# A nanobody on the helix, strands and acidic loop of a DUF3846 domain

## The surface under the binder

What does the binder cover? It lies across one face of a DUF3846 domain-containing protein from Actinomycetes, where a short stretch of helix, several strands and their connecting loops meet. The surface is mixed: greasy and aromatic in the middle, acidic in places around it. The binder is a nanobody, a single antibody domain that makes most of its contacts through three loops, CDR1, CDR2 and CDR3.

Target sequence: MGVQAVKIDTEGVATVVDLGENTLKGFYEHIGCQWVDVVRLDPAKGFDMWIDDEGAVLAEPVLNVVATGIARQHGFDWQPYFGTVVFAASNDEGDTIDLPEEDRERLLAISKRWQEAPAR

Starting nanobody sequence: QVQLVESGGGLVQPGGRLRLSCAASGFTGILKLVQWYRQSPGTERELVAAIFVTSGIKDYGDSVKGRFTISRDNAKTTVYLEMNSLKPEDTATYYCSARIGFGNYWGRGTQVTVSS

Computed backbone of the complex, before any changes:
Amino acid sequence: MGVQAVKIDTEGVATVVDLGENTLKGFYEHIGCQWVDVVRLDPAKGFDMWIDDEGAVLAEPVLNVVATGIARQHGFDWQPYFGTVVFAASNDEGDTIDLPEEDRERLLAISKRWQEAPAR
Amino acid sequence: QVQLVESGGGLVQPGGRLRLSCAASGFTGILKLVQWYRQSPGTERELVAAIFVTSGIKDYGDSVKGRFTISRDNAKTTVYLEMNSLKPEDTATYYCSARIGFGNYWGRGTQVTVSS
Repeated sequence: MGVQAVKIDTEGVATVVDLGENTLKGFYEHIGCQWVDVVRLDPAKGFDMWIDDEGAVLAEPVLNVVATGIARQHGFDWQPYFGTVVFAASNDEGDTIDLPEEDRERLLAISKRWQEAPAR
Repeated sequence: QVQLVESGGGLVQPGGRLRLSCAASGFTGILKLVQWYRQSPGTERELVAAIFVTSGIKDYGDSVKGRFTISRDNAKTTVYLEMNSLKPEDTATYYCSARIGFGNYWGRGTQVTVSS
């Protein structure tokens, strides 16, 4: 049994994923990058967004509109985010733990609303 | 000039413990991500543990989870790997790797040998 998280790809599709027992490997596999980084969207709650640390400097960076929007909702409004991201939870010791069900449901709902939005 | 220096390796009996250090110097700012890898002759390098130094977010490989602990000092320039309940299978050269800004750096490695 592994750690549950939510992946949001560059098409805005949210998927509940199992990071496995080796969650660091899970982050690298689902994000698809050489160097991960973590954005602490809500440190008090332990709500984190894992990203490609080099996403903005790739030869062909791909904006992640939904992830960028979620980050802006948490006050991270000065930069866009690129590539696939994974949302995960951490405890006060810094360990990766299951993303709470309410956070998983919220992220899936945000993705659904974005997918259903009229053309911009 | 950035330098990463591993220390603390050695020979230890099964069930023993060691503490590895990865000391970073020659840079301004803070270590972002430090990872410990290990490699035995004839095998591929294995990711053992990682820590995001500022946040304290950390993780481990399956083979060491529950036995190894990664941590950092208060100054956030040294990262430690506490190795408990050591097994012969943990015998390897242990390397630290650090990301500082967009630079990637490796230490020279420190040998850990677990032998009865």

Residues are numbered sequentially along each chain. Nobody has measured binding here: every structure and every outcome below is computed by a structure prediction model.

How does the starting design sit? In CDR1, the binder's K32 forms a salt bridge with target D53, and L33 lies against target W35. In CDR2, F52 covers target V36, D37, V38 and W50, I57 covers V38, R40 and W50, K58 hydrogen-bonds with the E93–G94 edge, and D59 does so with T23 and L24 on the helix. In CDR3, R99 forms salt bridges with target D53 and E54, while N104 meets W35.

## The acidic pair D53 and E54, W35 and the V36–R40 strand

What happens when the starting design takes K32P, G56S and F102D together?

This variant ranks far worse, so the starting design remains the running best. Binder K32 had paired with target D53, F102 had grazed D53 and E54, and G56 had only brushed E93 and G94. The model settles on no reliable placement for the new residues. A likely reason is charge: the set removes a positive residue and adds a negative one facing an acidic patch.

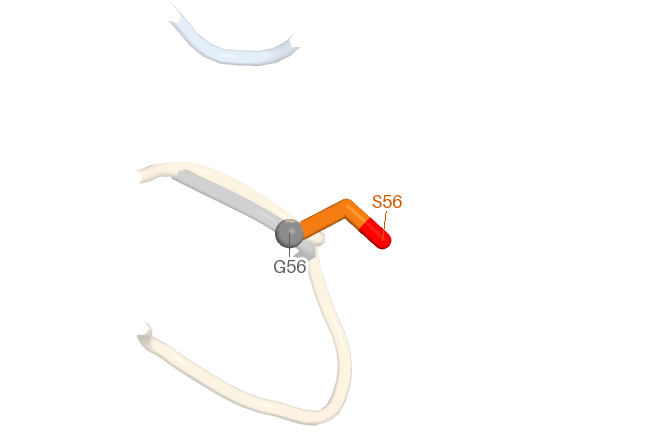
Close-up of G56S, with the old side chain gray, the new one orange and the target's residues blue; no target residue is close enough to be drawn. These views use one predicted model apiece and draw its polar contacts as dashes; a bond that most other predictions lack is treated as absent in the text.

How does the starting design respond to S55K in CDR2 with N104E in CDR3?

It is predicted to bind better, and both replacements carry forward. S55 had rested against target R40; K55 still does, and adds a salt bridge with D37, a side-chain hydrogen bond to the backbone of V38 and contact with V38 itself. E104 keeps its place against W35 but loses N104's hydrogen bond to it. The new charge pairing with D37 may help, though the two replacements are not separated.

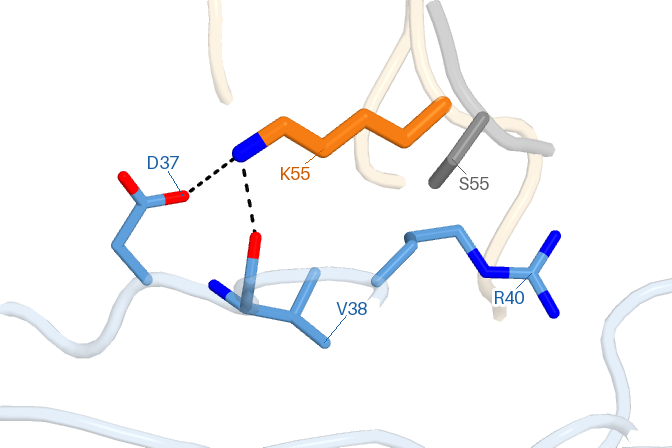
Close-up of S55K, with target residues D37, V38 and R40.

What do L33I, F102S and E104V do to the running best?

Together they are predicted to impair binding, and none is kept. L33 and E104 had both lain against target W35, and F102 against E54. The modelled pose of the variant is too uncertain to show what replaces those contacts. One plausible cost is at position 102, where small, polar serine gives up phenylalanine's aromatic bulk.

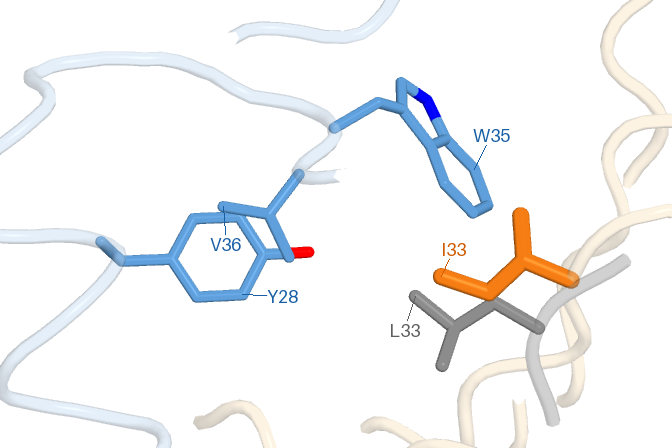
Close-up of L33I, with target residues Y28, W35 and V36.

## The E93–G94 edge and the T23–L24 helix

Can the running best accommodate L33F, G56Y and K58P?

The prediction is much worse binding, and the running best stands. Binder K58 had used its side chain to hydrogen-bond to the backbone of target E93, and its own backbone to bond with that of G94. Proline has no comparable side chain and stiffens the chain, which may disturb this edge. L33 had covered W35 and G56 had merely brushed E93 and G94; the new contacts cannot be read with confidence.

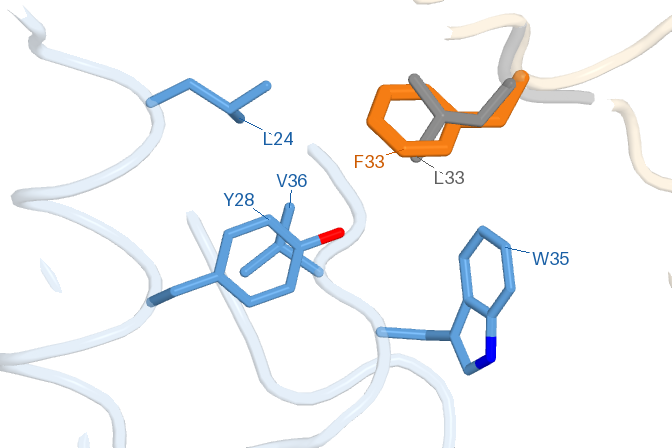
Close-up of L33F, laid onto the earlier design's pose, with target residues L24, Y28, W35 and V36.

What follows from combining G56L, D59N and R99F?

This set ranks far worse and is dropped. D59 had hydrogen-bonded with T23 and with the backbone of T23 and L24 on the target helix. R99 had lain against W35 and E54 while pairing with acidic D53 and E54. Phenylalanine cannot supply that positive charge, a probable part of the loss, but the new pose is unreliable and the three effects remain tangled.

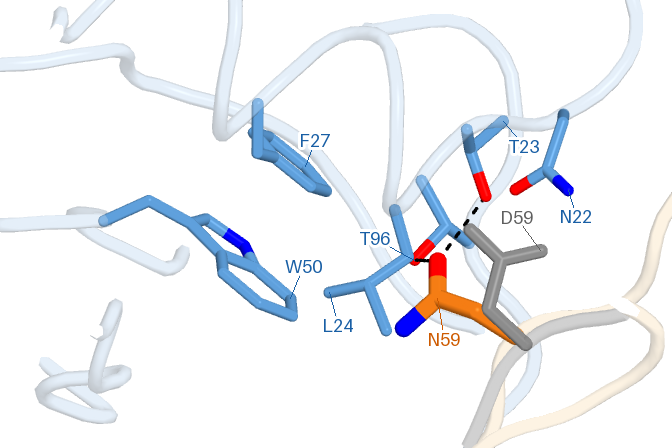
Close-up of D59N, with target residues N22, T23, L24, F27, W50 and T96.

## The V36–R40 strand and the V57 loop

What if the running best takes K55A, F102R and E104N at once?

This variant ranks far better, and all three replacements carry forward. A55 keeps contact with target R40 but gives up K55's salt bridge with D37 and its hydrogen bond to V38. R102 moves from E54 to V57, and N104, back to the starting residue, still lies against W35. Elsewhere, F52 gains contact with L24, while I57 loses G94 and D59 loses some contact with T23. These contacts do not explain so large a gain.

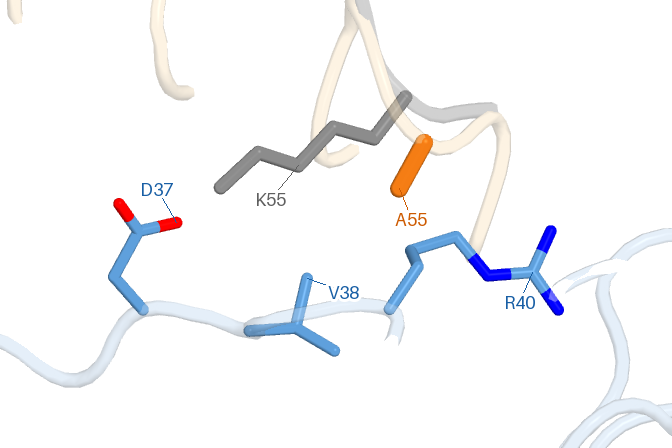
Close-up of K55A, with target residues D37, V38 and R40.

## The acidic loop and the edges around it

How does the new running best fare with K58T, R99V and N104D?

It is predicted to bind far worse, so nothing changes. The binder's K58 had bonded with the E93–G94 edge, R99 had paired with D53 and E54, and N104 had rested against W35. No dependable pose emerges for their replacements. Valine removes a positive charge and aspartate adds a negative one, which probably suits an acidic surface poorly.

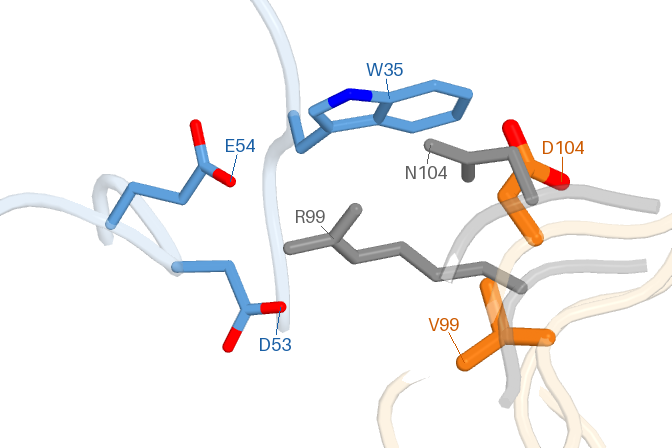
Close-up of R99V and N104D, laid onto the earlier design's pose, with target residues W35, D53 and E54.

And with L33F, A55S and K58N?

Binding is predicted to be badly impaired, and the running best holds. L33 had covered target W35, A55 had touched R40, and K58 had reached the backbone of E93 and G94. The variant's own contacts are uncertain. Asparagine is shorter than lysine and uncharged, so it may not span the same distance to this edge; serine at 55 simply restores the starting residue.

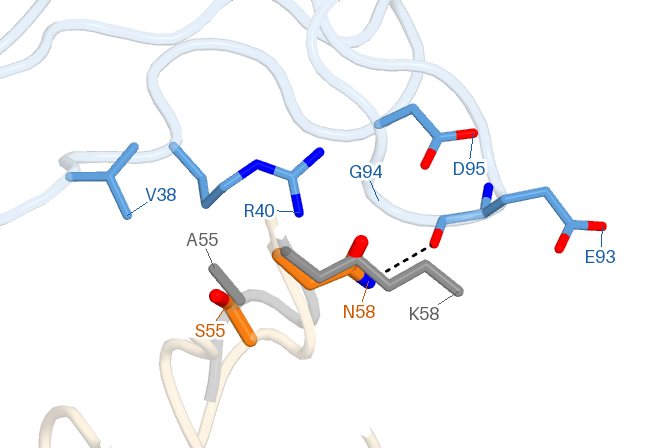
Close-up of K58N and A55S, with target residues V38, R40, E93, G94 and D95.

What is the effect of L33Q, G56S and R99L?

The variant ranks far worse, and its replacements are left behind. Before them, L33 lay against target W35, R99 paired with D53 and E54, and G56 made only slight contact with E93 and G94. Leucine at 99 is greasy but uncharged, so it cannot answer the two acids as arginine does. That is a likely contribution, not an isolated cause.

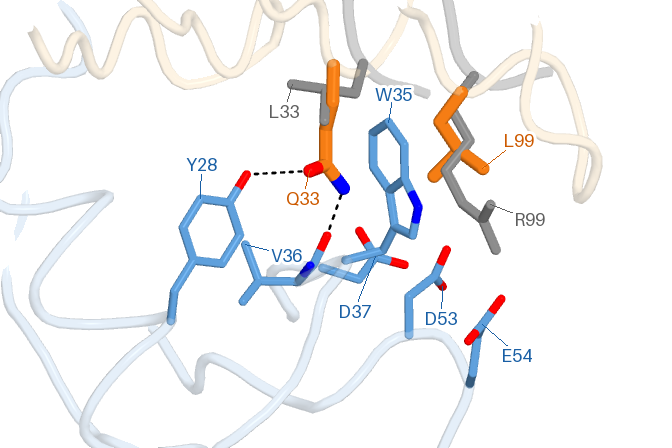
Close-up of R99L and L33Q, with target residues Y28, W35, V36, D37, D53 and E54.

Does a different set of polar side chains, A55K, R99K and R102N, suit the running best?

It is predicted to bind far worse, and the running best is unchanged. Yet K55 regains the salt bridge with target D37 and the hydrogen bond to V38's backbone, and K99 retains the salt bridges with D53 and E54. N102 finds no steady partner where R102 had met V57. Q35, L47 and A50 gain contacts with the helix, while F52 loses L24 and D59 loses a bond to T23's backbone. The contacts alone do not account for the size of the drop.

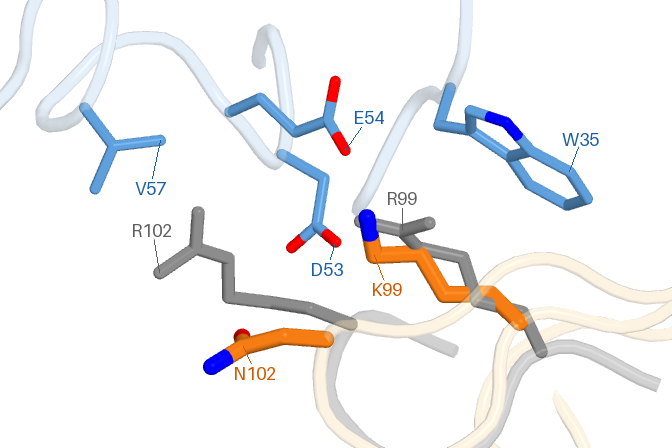
Close-up of R99K and R102N, with target residues W35, D53, E54 and V57.

## The central strands, from V38 to W50

What do G56Y and I57L change?

The pair ranks worse, and neither is adopted. Y56, despite its size, only grazes target E93 and G94, just as G56 did. L57 keeps V38 and W50 and adds R40 and G94, and the binder's A55 gains a backbone hydrogen bond to R40. More contacts accompany a poorer prediction, and nothing in them says why.

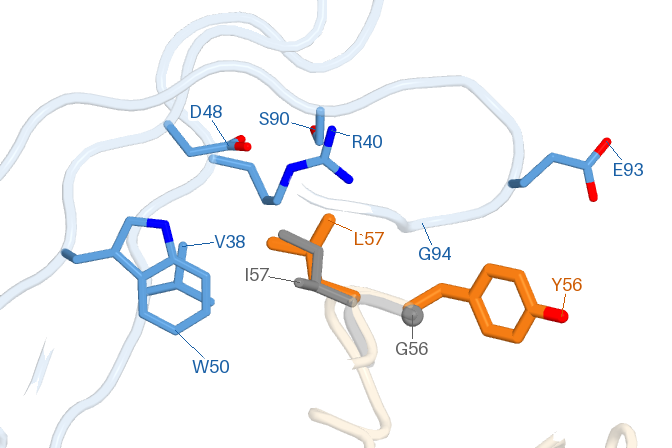
Close-up of I57L and G56Y, with target residues V38, R40, D48, W50, S90, E93 and G94.

How does the running best take L33T, A55K and N104V?

Predicted binding is much worse, and the earlier residues stay. L33 and N104 had both lain against target W35, with A55 beside R40. The variant gives no trustworthy view of the new side chains. Threonine is smaller and more polar than leucine, so it may cover W35 less well.

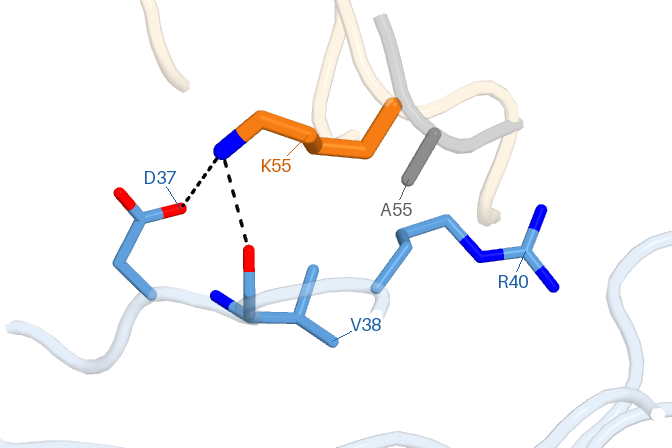
Close-up of A55K, with target residues D37, V38 and R40.

What becomes of the interface with F52I, A55G and R102I?

This variant ranks far worse, leaving the running best in place. F52 had been a broad central contact, touching target L24, V36, D37, V38 and W50; A55 had met R40 and R102 had met V57. Isoleucine is greasy but lacks the aromatic ring, which may leave the centre less well filled. The uncertain pose prevents a closer comparison.

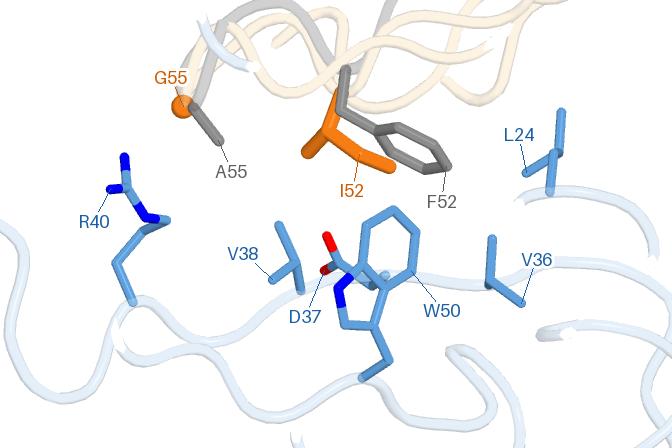
Close-up of F52I and A55G, with target residues L24, V36, D37, V38, R40 and W50.

## W35, the acidic pair and the neighbouring helix

What happens with Q35R, G56S and R99Y?

The set is predicted to impair binding severely and is not kept. Q35 had only skimmed target W35, and G56 had done little more at E93 and G94. R99 was the stronger contact, joined to D53 and E54 by salt bridges. Tyrosine offers an aromatic ring but not the positive charge, a probable weakness here, though the new pose is unclear.

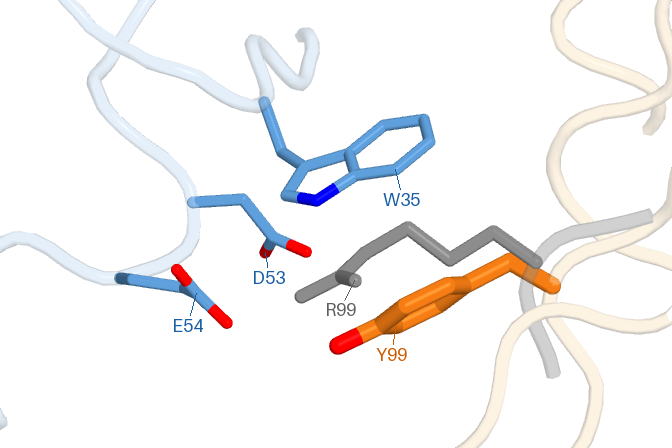
Close-up of R99Y, laid onto the earlier design's pose, with target residues W35, D53 and E54.

Can A50P and R99N be combined in the running best?

They rank far worse together, so both are set aside. A50 had just touched target L24, whereas R99 had covered W35 and E54 and paired with both acids. Asparagine is polar but neutral and shorter, so it probably cannot replace arginine's charge. Proline's share remains unknown, as the modelled contacts are not reliable.

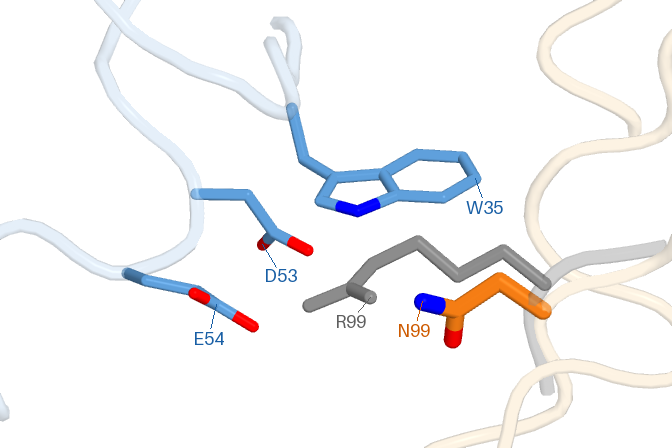
Close-up of R99N, with target residues W35, D53 and E54.

What do L33M, D59H and R102F do?

This variant is predicted to bind better, and all three replacements carry forward. M33 keeps the contact with target W35. H59 exchanges D59's bonds to the helix backbone for a hydrogen bond to T23, and touches T23, L24 and W50. F102, the starting residue again, meets D53, E54 and V57 where R102 met only V57. The broader contact of two aromatic side chains may help, but no single replacement can claim the gain.

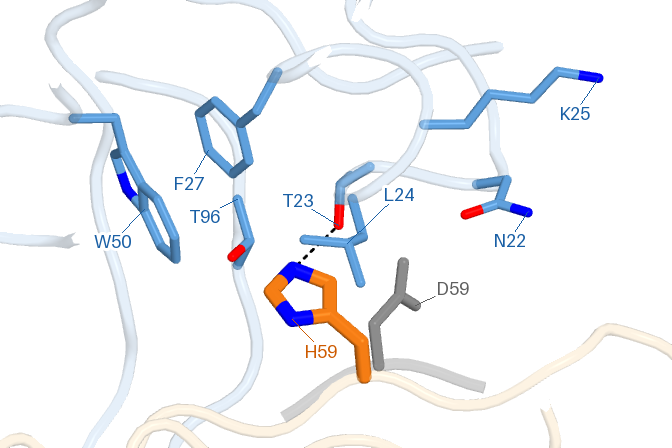
Close-up of D59H, with target residues N22, T23, L24, K25, F27, W50 and T96.

## What this target wants from a binder

Which design is the overall best? It is the one just described, predicted to bind far better than the start. It differs from the start only by L33M, S55A and D59H, since positions 102 and 104 have returned to their original residues.

Best design sequence: QVQLVESGGGLVQPGGRLRLSCAASGFTGILKMVQWYRQSPGTERELVAAIFVTAGIKHYGDSVKGRFTISRDNAKTTVYLEMNSLKPEDTATYYCSARIGFGNYWGRGTQVTVSS

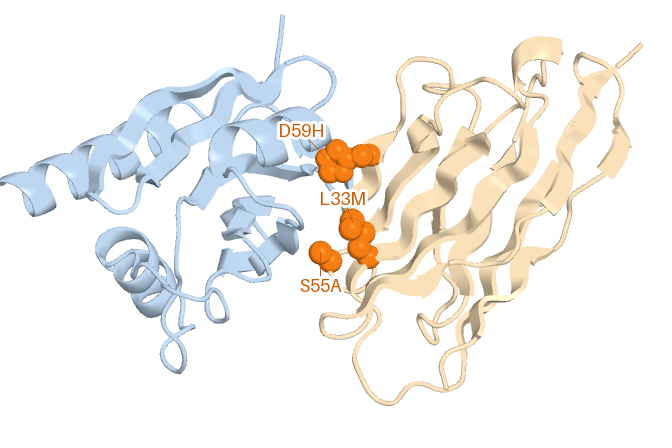
The whole final complex, target pale blue and binder pale orange, with the side chains that differ from the start as orange spheres.

Which positions carry the interface, and what do they need? The predictions favor a positive charge facing target D53 and E54. K32 and R99 provide it, and all six replacements tried at R99 sit in far worse sets. Even lysine, which keeps the salt bridges, does so, although never alone. Against W35, position 33 favors leucine or methionine; isoleucine, phenylalanine, threonine and glutamine appear only in poorer sets.

In the centre, F52 spans the helix and strands, and the one replacement tried there, isoleucine, accompanies a large drop. I57 also looks worth keeping, on one test. Position 55 favors small alanine in the best background: lysine arrives with one gain, leaves with a larger one and fails in two later sets. Its salt bridge with D37 is therefore no guarantee.

At the edges, the predictions favor keeping K58 near E93 and G94, and G56 beside it, where serine, leucine and tyrosine all accompany losses. Histidine at 59 suits the T23–L24 helix and W50 in the best design. Position 102 works with phenylalanine, and for a time with arginine, while aspartate, serine, asparagine and isoleucine fall in poorer sets. N104 is a sound choice beside W35; glutamate appears in one improved variant, but valine and aspartate only in worse ones.

What should be avoided? Chiefly, stripping positive charge from the acidic loop, or trading away the central aromatic. Counting contacts is also a poor guide, since some variants gain them and still rank worse. Most replacements were tried in company, so these are preferences to test one at a time, not settled rules.